Mutating a minibinder against a bacterial N-acetyltransferase domain

The surface covered by the binder ran from a helical patch, where small and hydrophobic side chains lay among positive charges, across to neighbouring strands and loops. It belonged to an N-acetyltransferase domain-containing protein from Gammaproteobacteria.

Target sequence: MTNKVIIRSAETRDIAAVLPLMHKLAEFEGYRHQFKVTASSLRTIIEQNNDTGIVVADSADAIVGYLAYYYLPFTYDLSPWLVIKELFVCANARNRGVGQALFAQARHLCASKGGHKIKWEVLTQNHNAQRFYQRCGAQLEDEWRIMSLRVPPA

Starting binder, a helical protein of 88 residues: MEKEFKEKLAKLKSAEEIEKLLKEELEKALKEGVSESLEEKVLAVLVRLHDLAVEKQEDPSLAKRFSDLASRVLEVFEEYEKEEEKKQ

Structure prediction before any mutation:
């Protein structure tokens, strides 16, 4: 069995594989009923590939993981920070370095634009993911809080 | 989506069976008008095909058959949507 995995930007031919993975992440994180991503909206993101992008992990012509990201349009140090919005690896492909490879690509993307910081959120109860990120050199930030406000329909 | 469709789909293990099931649903939608659940059924099929492709990774030619079918399913569904758009 070969473990060769190619990390690359998503292309429109990947939509049929990426959409199911996004649906699985929505189920895992509990927002399946709020999941609104469609083939059309995903095609737009992939084709524009500017401030928002998707990276895939391609193993023998099967997509076994993806990473969705965007760049913050303004930062107080004027550098382009990269935000990881979604990171998912198929259960069958876990512990094979796929998550590390996707994360390494995010570092490359950030550095290629002159950025020096990557940010993301992780569920407080997801200790396995937190340990994985820390082994990759991430630090938990606790000087700031995330605030939200519901905005009623117009 | 109907619970019955998901149960049928979960039992199918070959690309041919899955393709036949979806063709039957598409034919019903074309004959009787657009089904609100057709998009959900297509997504369920894409999920099933992807699961099979990953499961059969050690046999790349078989895994590719599932992935290729998933691409064809999406293409056919997009064509269906364009045809329904013309009728409106």
């Amino acid at each position: 069995m070969t473990n060769k995995v190619i990390i690359r930007s998503a292309e429109t031919r990947d939509i049929a594989a990426v959409l199911p993975l996004m649906h699985k992440l929505a189920e895992f994180e509990g927002y399946r009923h709020q999941f609104k991503v469609t083939a059309s909206s995903l095609r737009t993101i992939i084709e524009q590939n500017n401030d928002t992008g998707i990276v895939v992990a391609d193993s023998a012509d099967a997509i076994v993981g993806y990473l969705a990201y965007y760049y913050l349009p303004f930062t107080y140090d004027l550098s382009p920070w990269l935000v990881i919005k979604e990171l998912f690896v198929c259960a069958n492909a876990r512990n094979r370095g796929v998550g590390q490879a996707l994360f390494a690509q995010a570092r490359h993307l950030c550095a290629s634009k002159g950025g020096h910081k990557i940010k993301w959120e992780v569920l407080t109860q997801n200790h396995n993911a937190q340990r994985f990120y820390q082994r990759c050199g991430a630090q938990l930030e606790d000087e700031w809080r995330i605030m939200s406000l519901r905005v009623p329909p117009a | 989506m109907e619970k019955e469709f998901k149960e049928k789909l979960a039992k199918l293990k070959s690309a041919e069976e899955i393709e036949k099931l979806l063709k039957e649903e598409l034919e019903k939608a074309l004959k009787e008008g657009v089904s609100e659940s057709l998009e959900e059924k297509v997504l369920a099929v894409l999920v099933r095909l992807h699961d099979l492709a990953v499961e059969k990774q050690e046999d790349p030619s078989l895994a590719k058959r599932f992935s290729d079918l998933a691409s064809r399913v999406l293409e056919v569904f997009e064509e269906y949507e364009k045809e329904e758009e013309k009728k409106q």

Nothing was tested at the bench; all structures and effects on binding were a model's predictions. Each design was made by mutating the current lead, initially the starting binder, and was compared with it.

Design 1 changed K to L at position 6, A to F at position 15 and H to K at position 50, for a large predicted loss. In the binder's third helix, H50 had rested against target A17, P20 and L21 and hydrogen-bonded to the backbone of I63. A charged lysine may have suited that nonpolar site poorly, but the model could not place the mutant reliably.

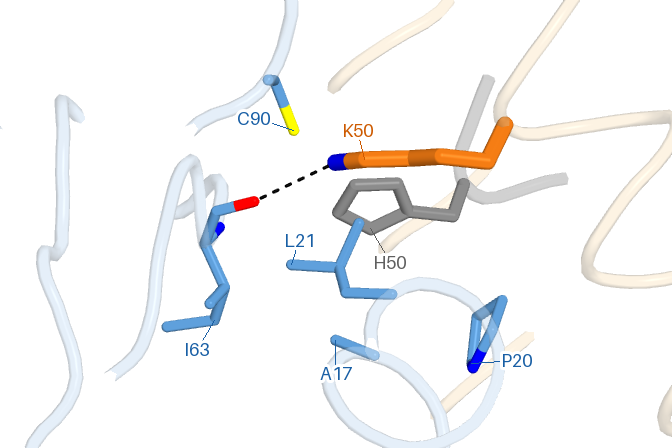
H to K at position 50 near target A17, P20, L21 and I63, with the old side chain gray, the new one orange and target residues blue. The close-ups each come from a single predicted structure, whose polar contacts are dashed; the text goes by what most predictions agree on, which may be fewer bonds.

Design 2, with D to Y at position 51, V to N at position 54 and E to V at position 78, scored far below the current lead. No dependable complex emerged. Binder D51 and E78 had formed salt bridges with target K24 and R43, respectively, so removing their charges plausibly contributed.

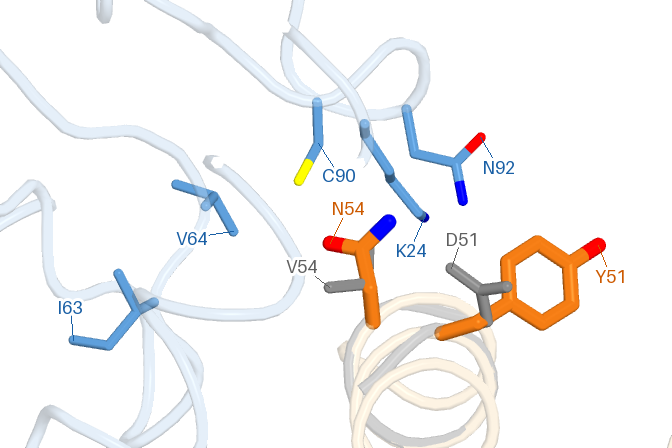
D to Y at position 51 and V to N at position 54, overlaid on the earlier pose near target K24, V64 and N92.

Design 3 combined L to E at position 43, D to S at position 51 and E to Y at position 58. Predicted affinity decreased. Binder E43 gained a salt bridge to target R32 but gave up leucine's contact with L19, while binder S51 kept only a hydrogen bond to target K24. Binder Y58 reached target N3 and R96 instead of M1. The new contacts apparently did not repay those lost.

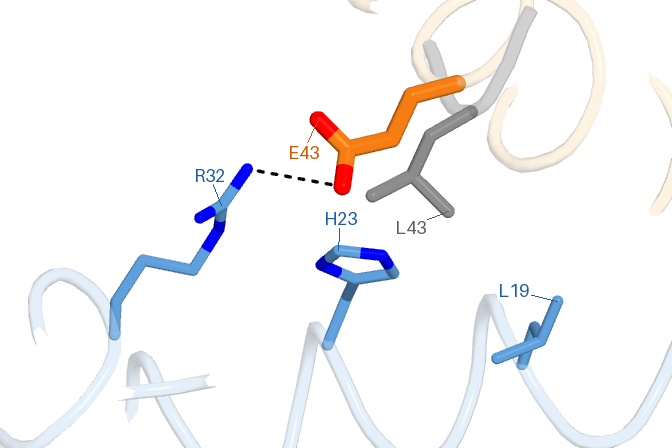
L to E at position 43 beside target L19, H23 and R32.

Design 4 changed R to K at position 48, H to Q at position 50 and Q to L at position 57, for a predicted gain that made it the current lead. Binder Q50 preserved histidine's contacts, and K48 had no lasting partner. In the binder's loop, L57 exchanged hydrogen bonds with target S59 for packing against V64 and a backbone hydrogen bond to N3. The backbone of binder V54 also bonded to target N92. A better fit around the loop may have helped, although no mutation was tested alone.

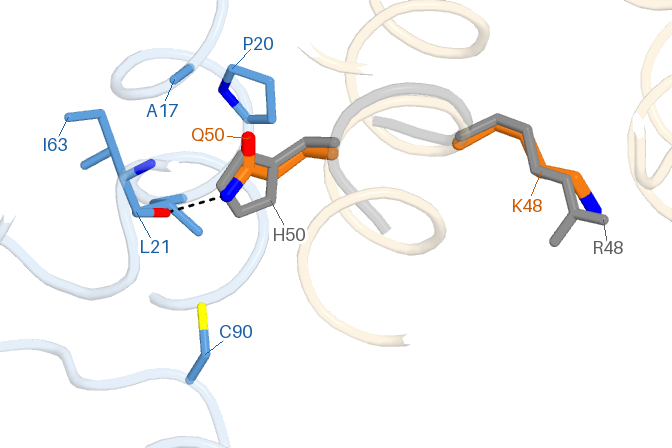
H to Q at position 50 and R to K at position 48, with target A17, P20, L21 and I63.

Design 5 carried E to Q at position 39, L to A at position 46 and K to R at position 64, and was far less likely to bind, by the model. The original residues had only grazed the target, and the mutant's placement was uncertain, leaving the loss unexplained.

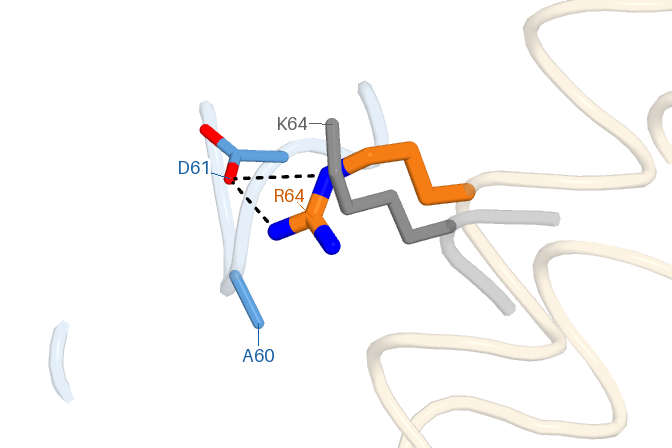
K to R at position 64 beside target A60 and D61.

With E to I at position 39, D to A at position 51 and E to D at position 78, design 6 was a much poorer predicted binder. Binder D78 still paired with target R43, whereas A51 lost the salt bridge to target K24, the likelier cause.

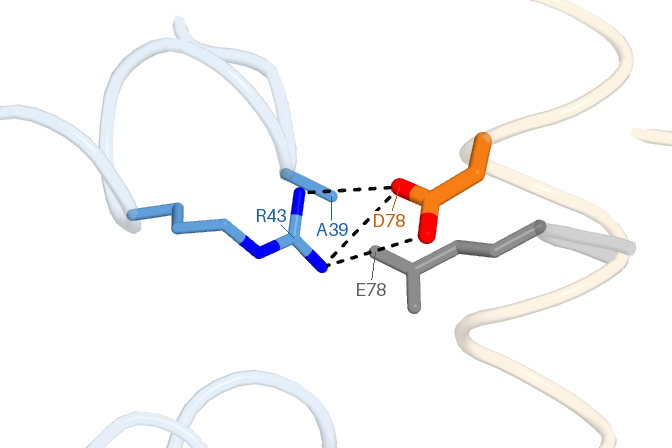
E to D at position 78 near target A39 and R43.

Design 7 introduced L to K at position 46, Q to N at position 50 and A to V at position 70, and predicted affinity fell sharply. The model found no convincing arrangement. The shorter asparagine might have failed to reach the backbone of target I63, and lysine brought a charge near target A16 and P20.

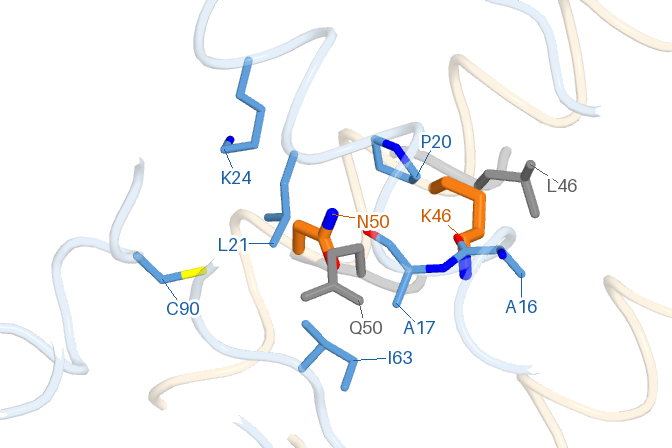
Q to N at position 50 and L to K at position 46, overlaid on the earlier pose near target A16, P20 and I63.

In design 8, L to E at position 57, A to Y at position 70 and L to M at position 74 produced a large predicted loss. The binder shifted, and its E57 traded packing on target V64 for a salt bridge with R96. In the fourth binder helix, L74 had covered target I15, A16 and A39; methionine retained only A39, although binder Y70 now met target I15.

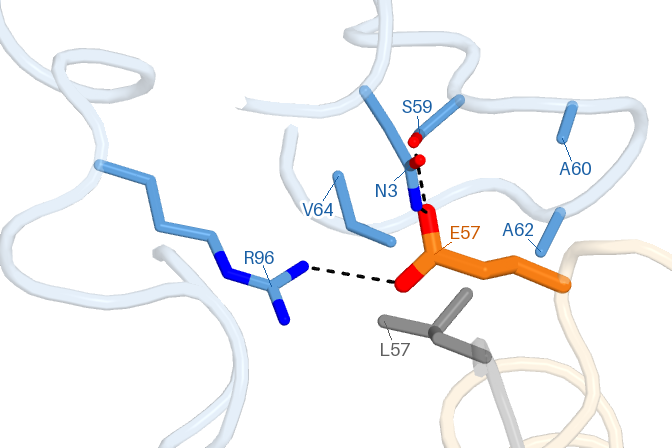
L to E at position 57 among target N3, V64 and R96.

Design 9 changed V to L at position 54, E to R at position 55 and L to G at position 57, and scored far below the current lead. Binder L54 still lay against target C90, but R55 and G57 had no stable contacts. Glycine removed the packing on target V64 and may also have loosened the loop.

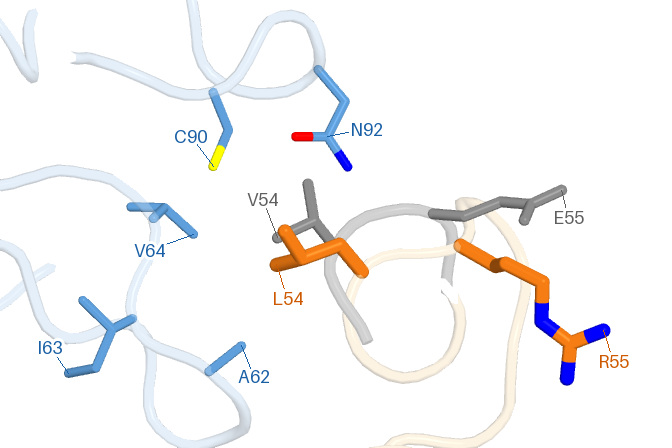
V to L at position 54 and E to R at position 55 near target A62, C90 and N92.

For design 10, K to W at position 6, E to L at position 55 and P to H at position 60 greatly decreased predicted affinity. Removing binder K6 should have relieved repulsion from target R32, and the other sites had been marginal contacts. Without a reliable complex, the cause remained unclear.

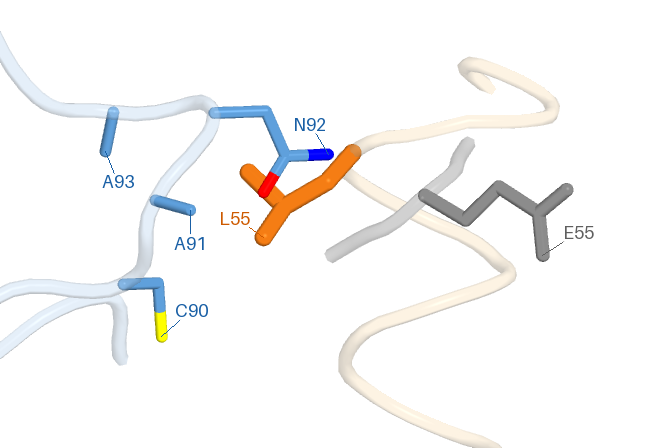
E to L at position 55, overlaid on the earlier pose near target C90 and N92.

Design 11 combined L to K at position 46, A to M at position 70 and E to D at position 78, and was a far poorer predicted binder. It could not be positioned with confidence. As in design 7, a lysine and an enlarged side chain had been introduced near target A16, perhaps crowding it.

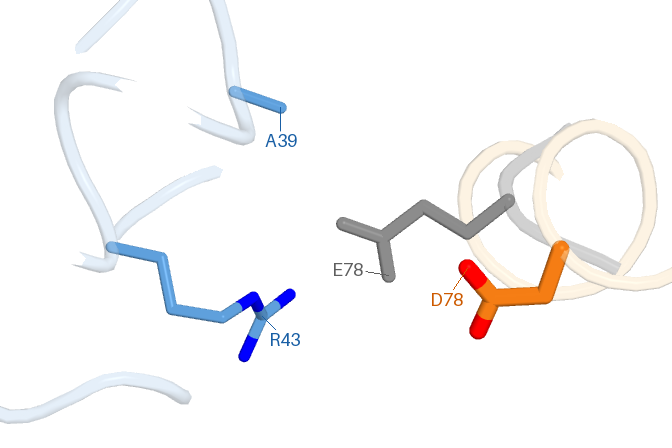
E to D at position 78, overlaid on the earlier pose near target A39 and R43.

Design 12, with V to T at position 47, R to K at position 65 and Y to F at position 80, scored above the current lead and replaced it. Binder V47 had packed against target P20, whereas the similarly sized but polar threonine only brushed P20 and K24. Neither of the other sites steadily touched the target, so the contacts did not explain the gain.

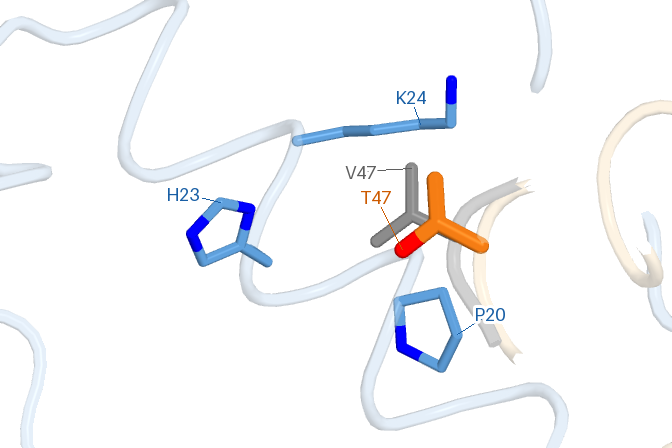
V to T at position 47 beside target P20, H23 and K24.

Design 13 changed T to Q at position 47, Q to K at position 50 and L to V at position 57, making binding much less likely by the model. No trustworthy pose resulted. Together with design 1, this suggested that lysine was unwelcome beside target A17, P20 and L21.

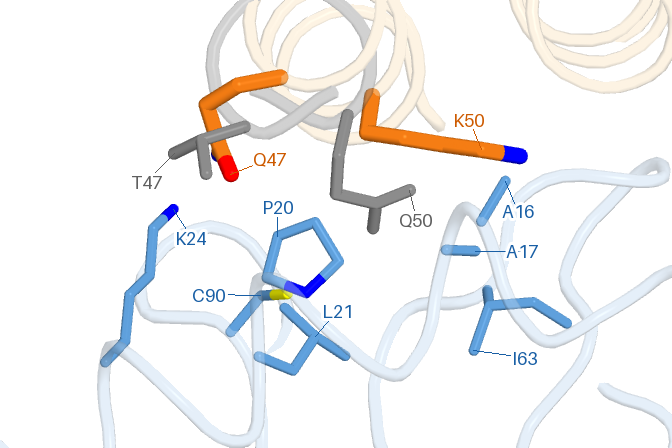
Q to K at position 50 and T to Q at position 47 near target A17, P20 and L21.

In design 14, T to I at position 47, K to R at position 48 and E to G at position 58 brought a large predicted loss. Binder I47 added packing against target P20 and H23, while the other sites remained without steady partners. The contacts offered no clear reason for the decline.

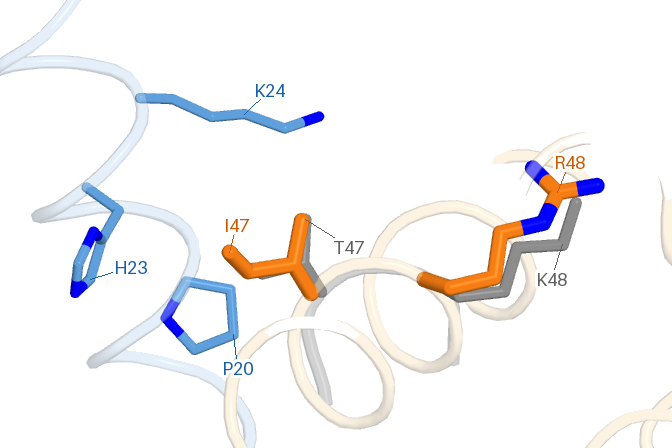
T to I at position 47 and K to R at position 48, with target P20, H23 and K24.

Design 15 carried E to L at position 39, D to Y at position 51 and E to D at position 78. It scored far below the current lead. Its placement was uncertain, but tyrosine could not have reproduced the salt bridge from binder D51 to target K24.

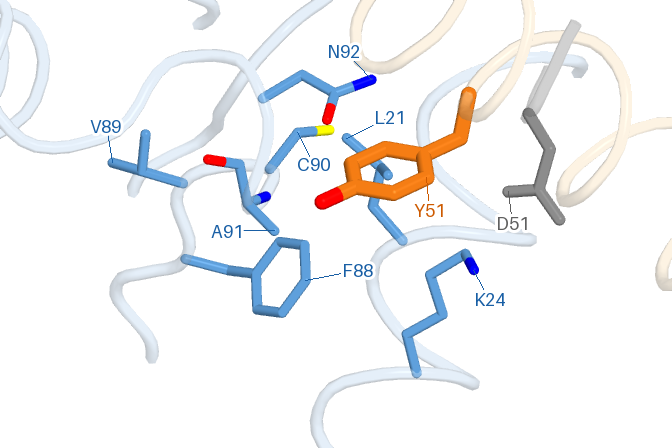
D to Y at position 51, overlaid on the earlier pose near target L21, K24 and C90.

Design 16 introduced K to A at position 6, L to E at position 57 and L to W at position 74, and predicted affinity dropped steeply. Binder W74 kept leucine's partners and added target L19, but binder Q50 lost contact with target P20. Binder E57 again paired with target R96 in place of V64, apparently a poor exchange.

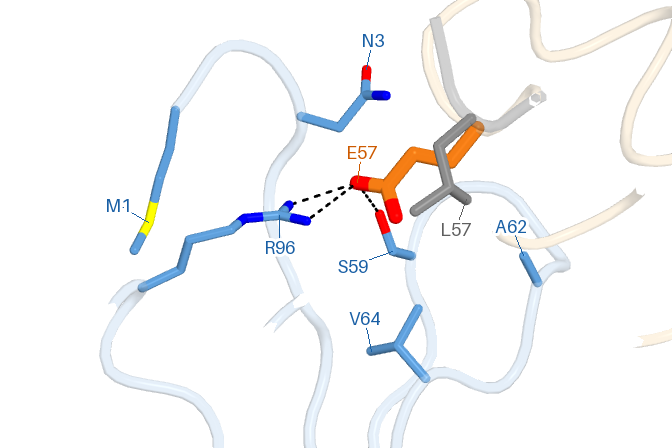
L to E at position 57 among target N3, S59, V64 and R96.

With L to N at position 43, S to K at position 67 and L to E at position 74, design 17 was a much poorer predicted binder. Binder K67 and E74 formed salt bridges with target D61 and R43, respectively, though the lysine also approached positively charged target R13. The leucines' packing vanished, the binder shifted, and its Q50 lost the hydrogen bond to target I63. The leucines had probably helped hold the helices in place.

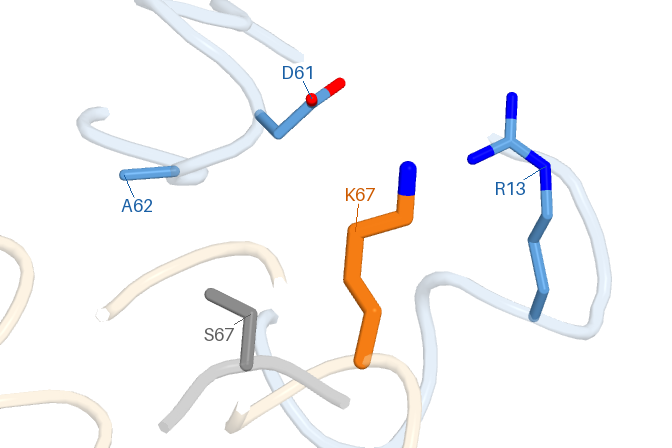
S to K at position 67 near target R13, D61 and A62.

Design 12, which also carried the mutations of design 4, was the best overall. It scored far above the starting binder and had a confidently predicted interface.

Final sequence: MEKEFKEKLAKLKSAEEIEKLLKEELEKALKEGVSESLEEKVLAVLTKLQDLAVEKLEDPSLAKKFSDLASRVLEVFEEFEKEEEKKQ

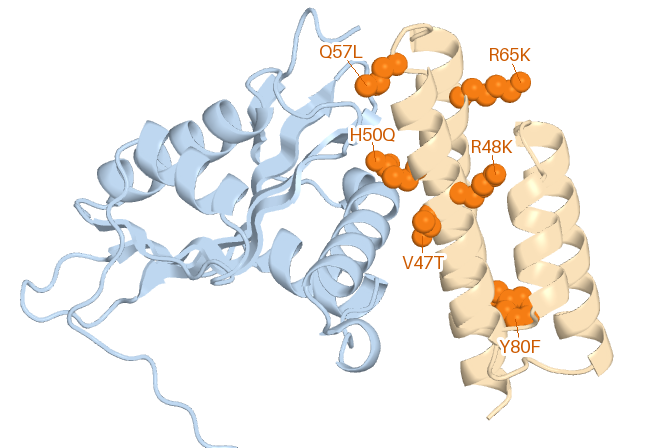
The final complex, with the target pale blue, the binder pale orange and side chains that differ from the start as orange spheres.

Because mutations came in groups, the preferences of single positions remained inferences. The predictions favored binder leucines at position 43 against target L19 and H23, at position 74 against target I15, A16 and A39, and at position 57 against target V64. They favored glutamine at binder position 50, uncharged and long enough to reach the backbone of target I63, and acidic residues at positions 51 and 78 facing target K24 and R43. Binder V54 against target C90 and N92, and binder K64 and S67 at target D61, completed the interface. The changes to avoid, by the model, were lysine at binder position 46 or 50, extra bulk at position 70, loss of the charge at position 51, and exchanging hydrophobic packing for new salt bridges.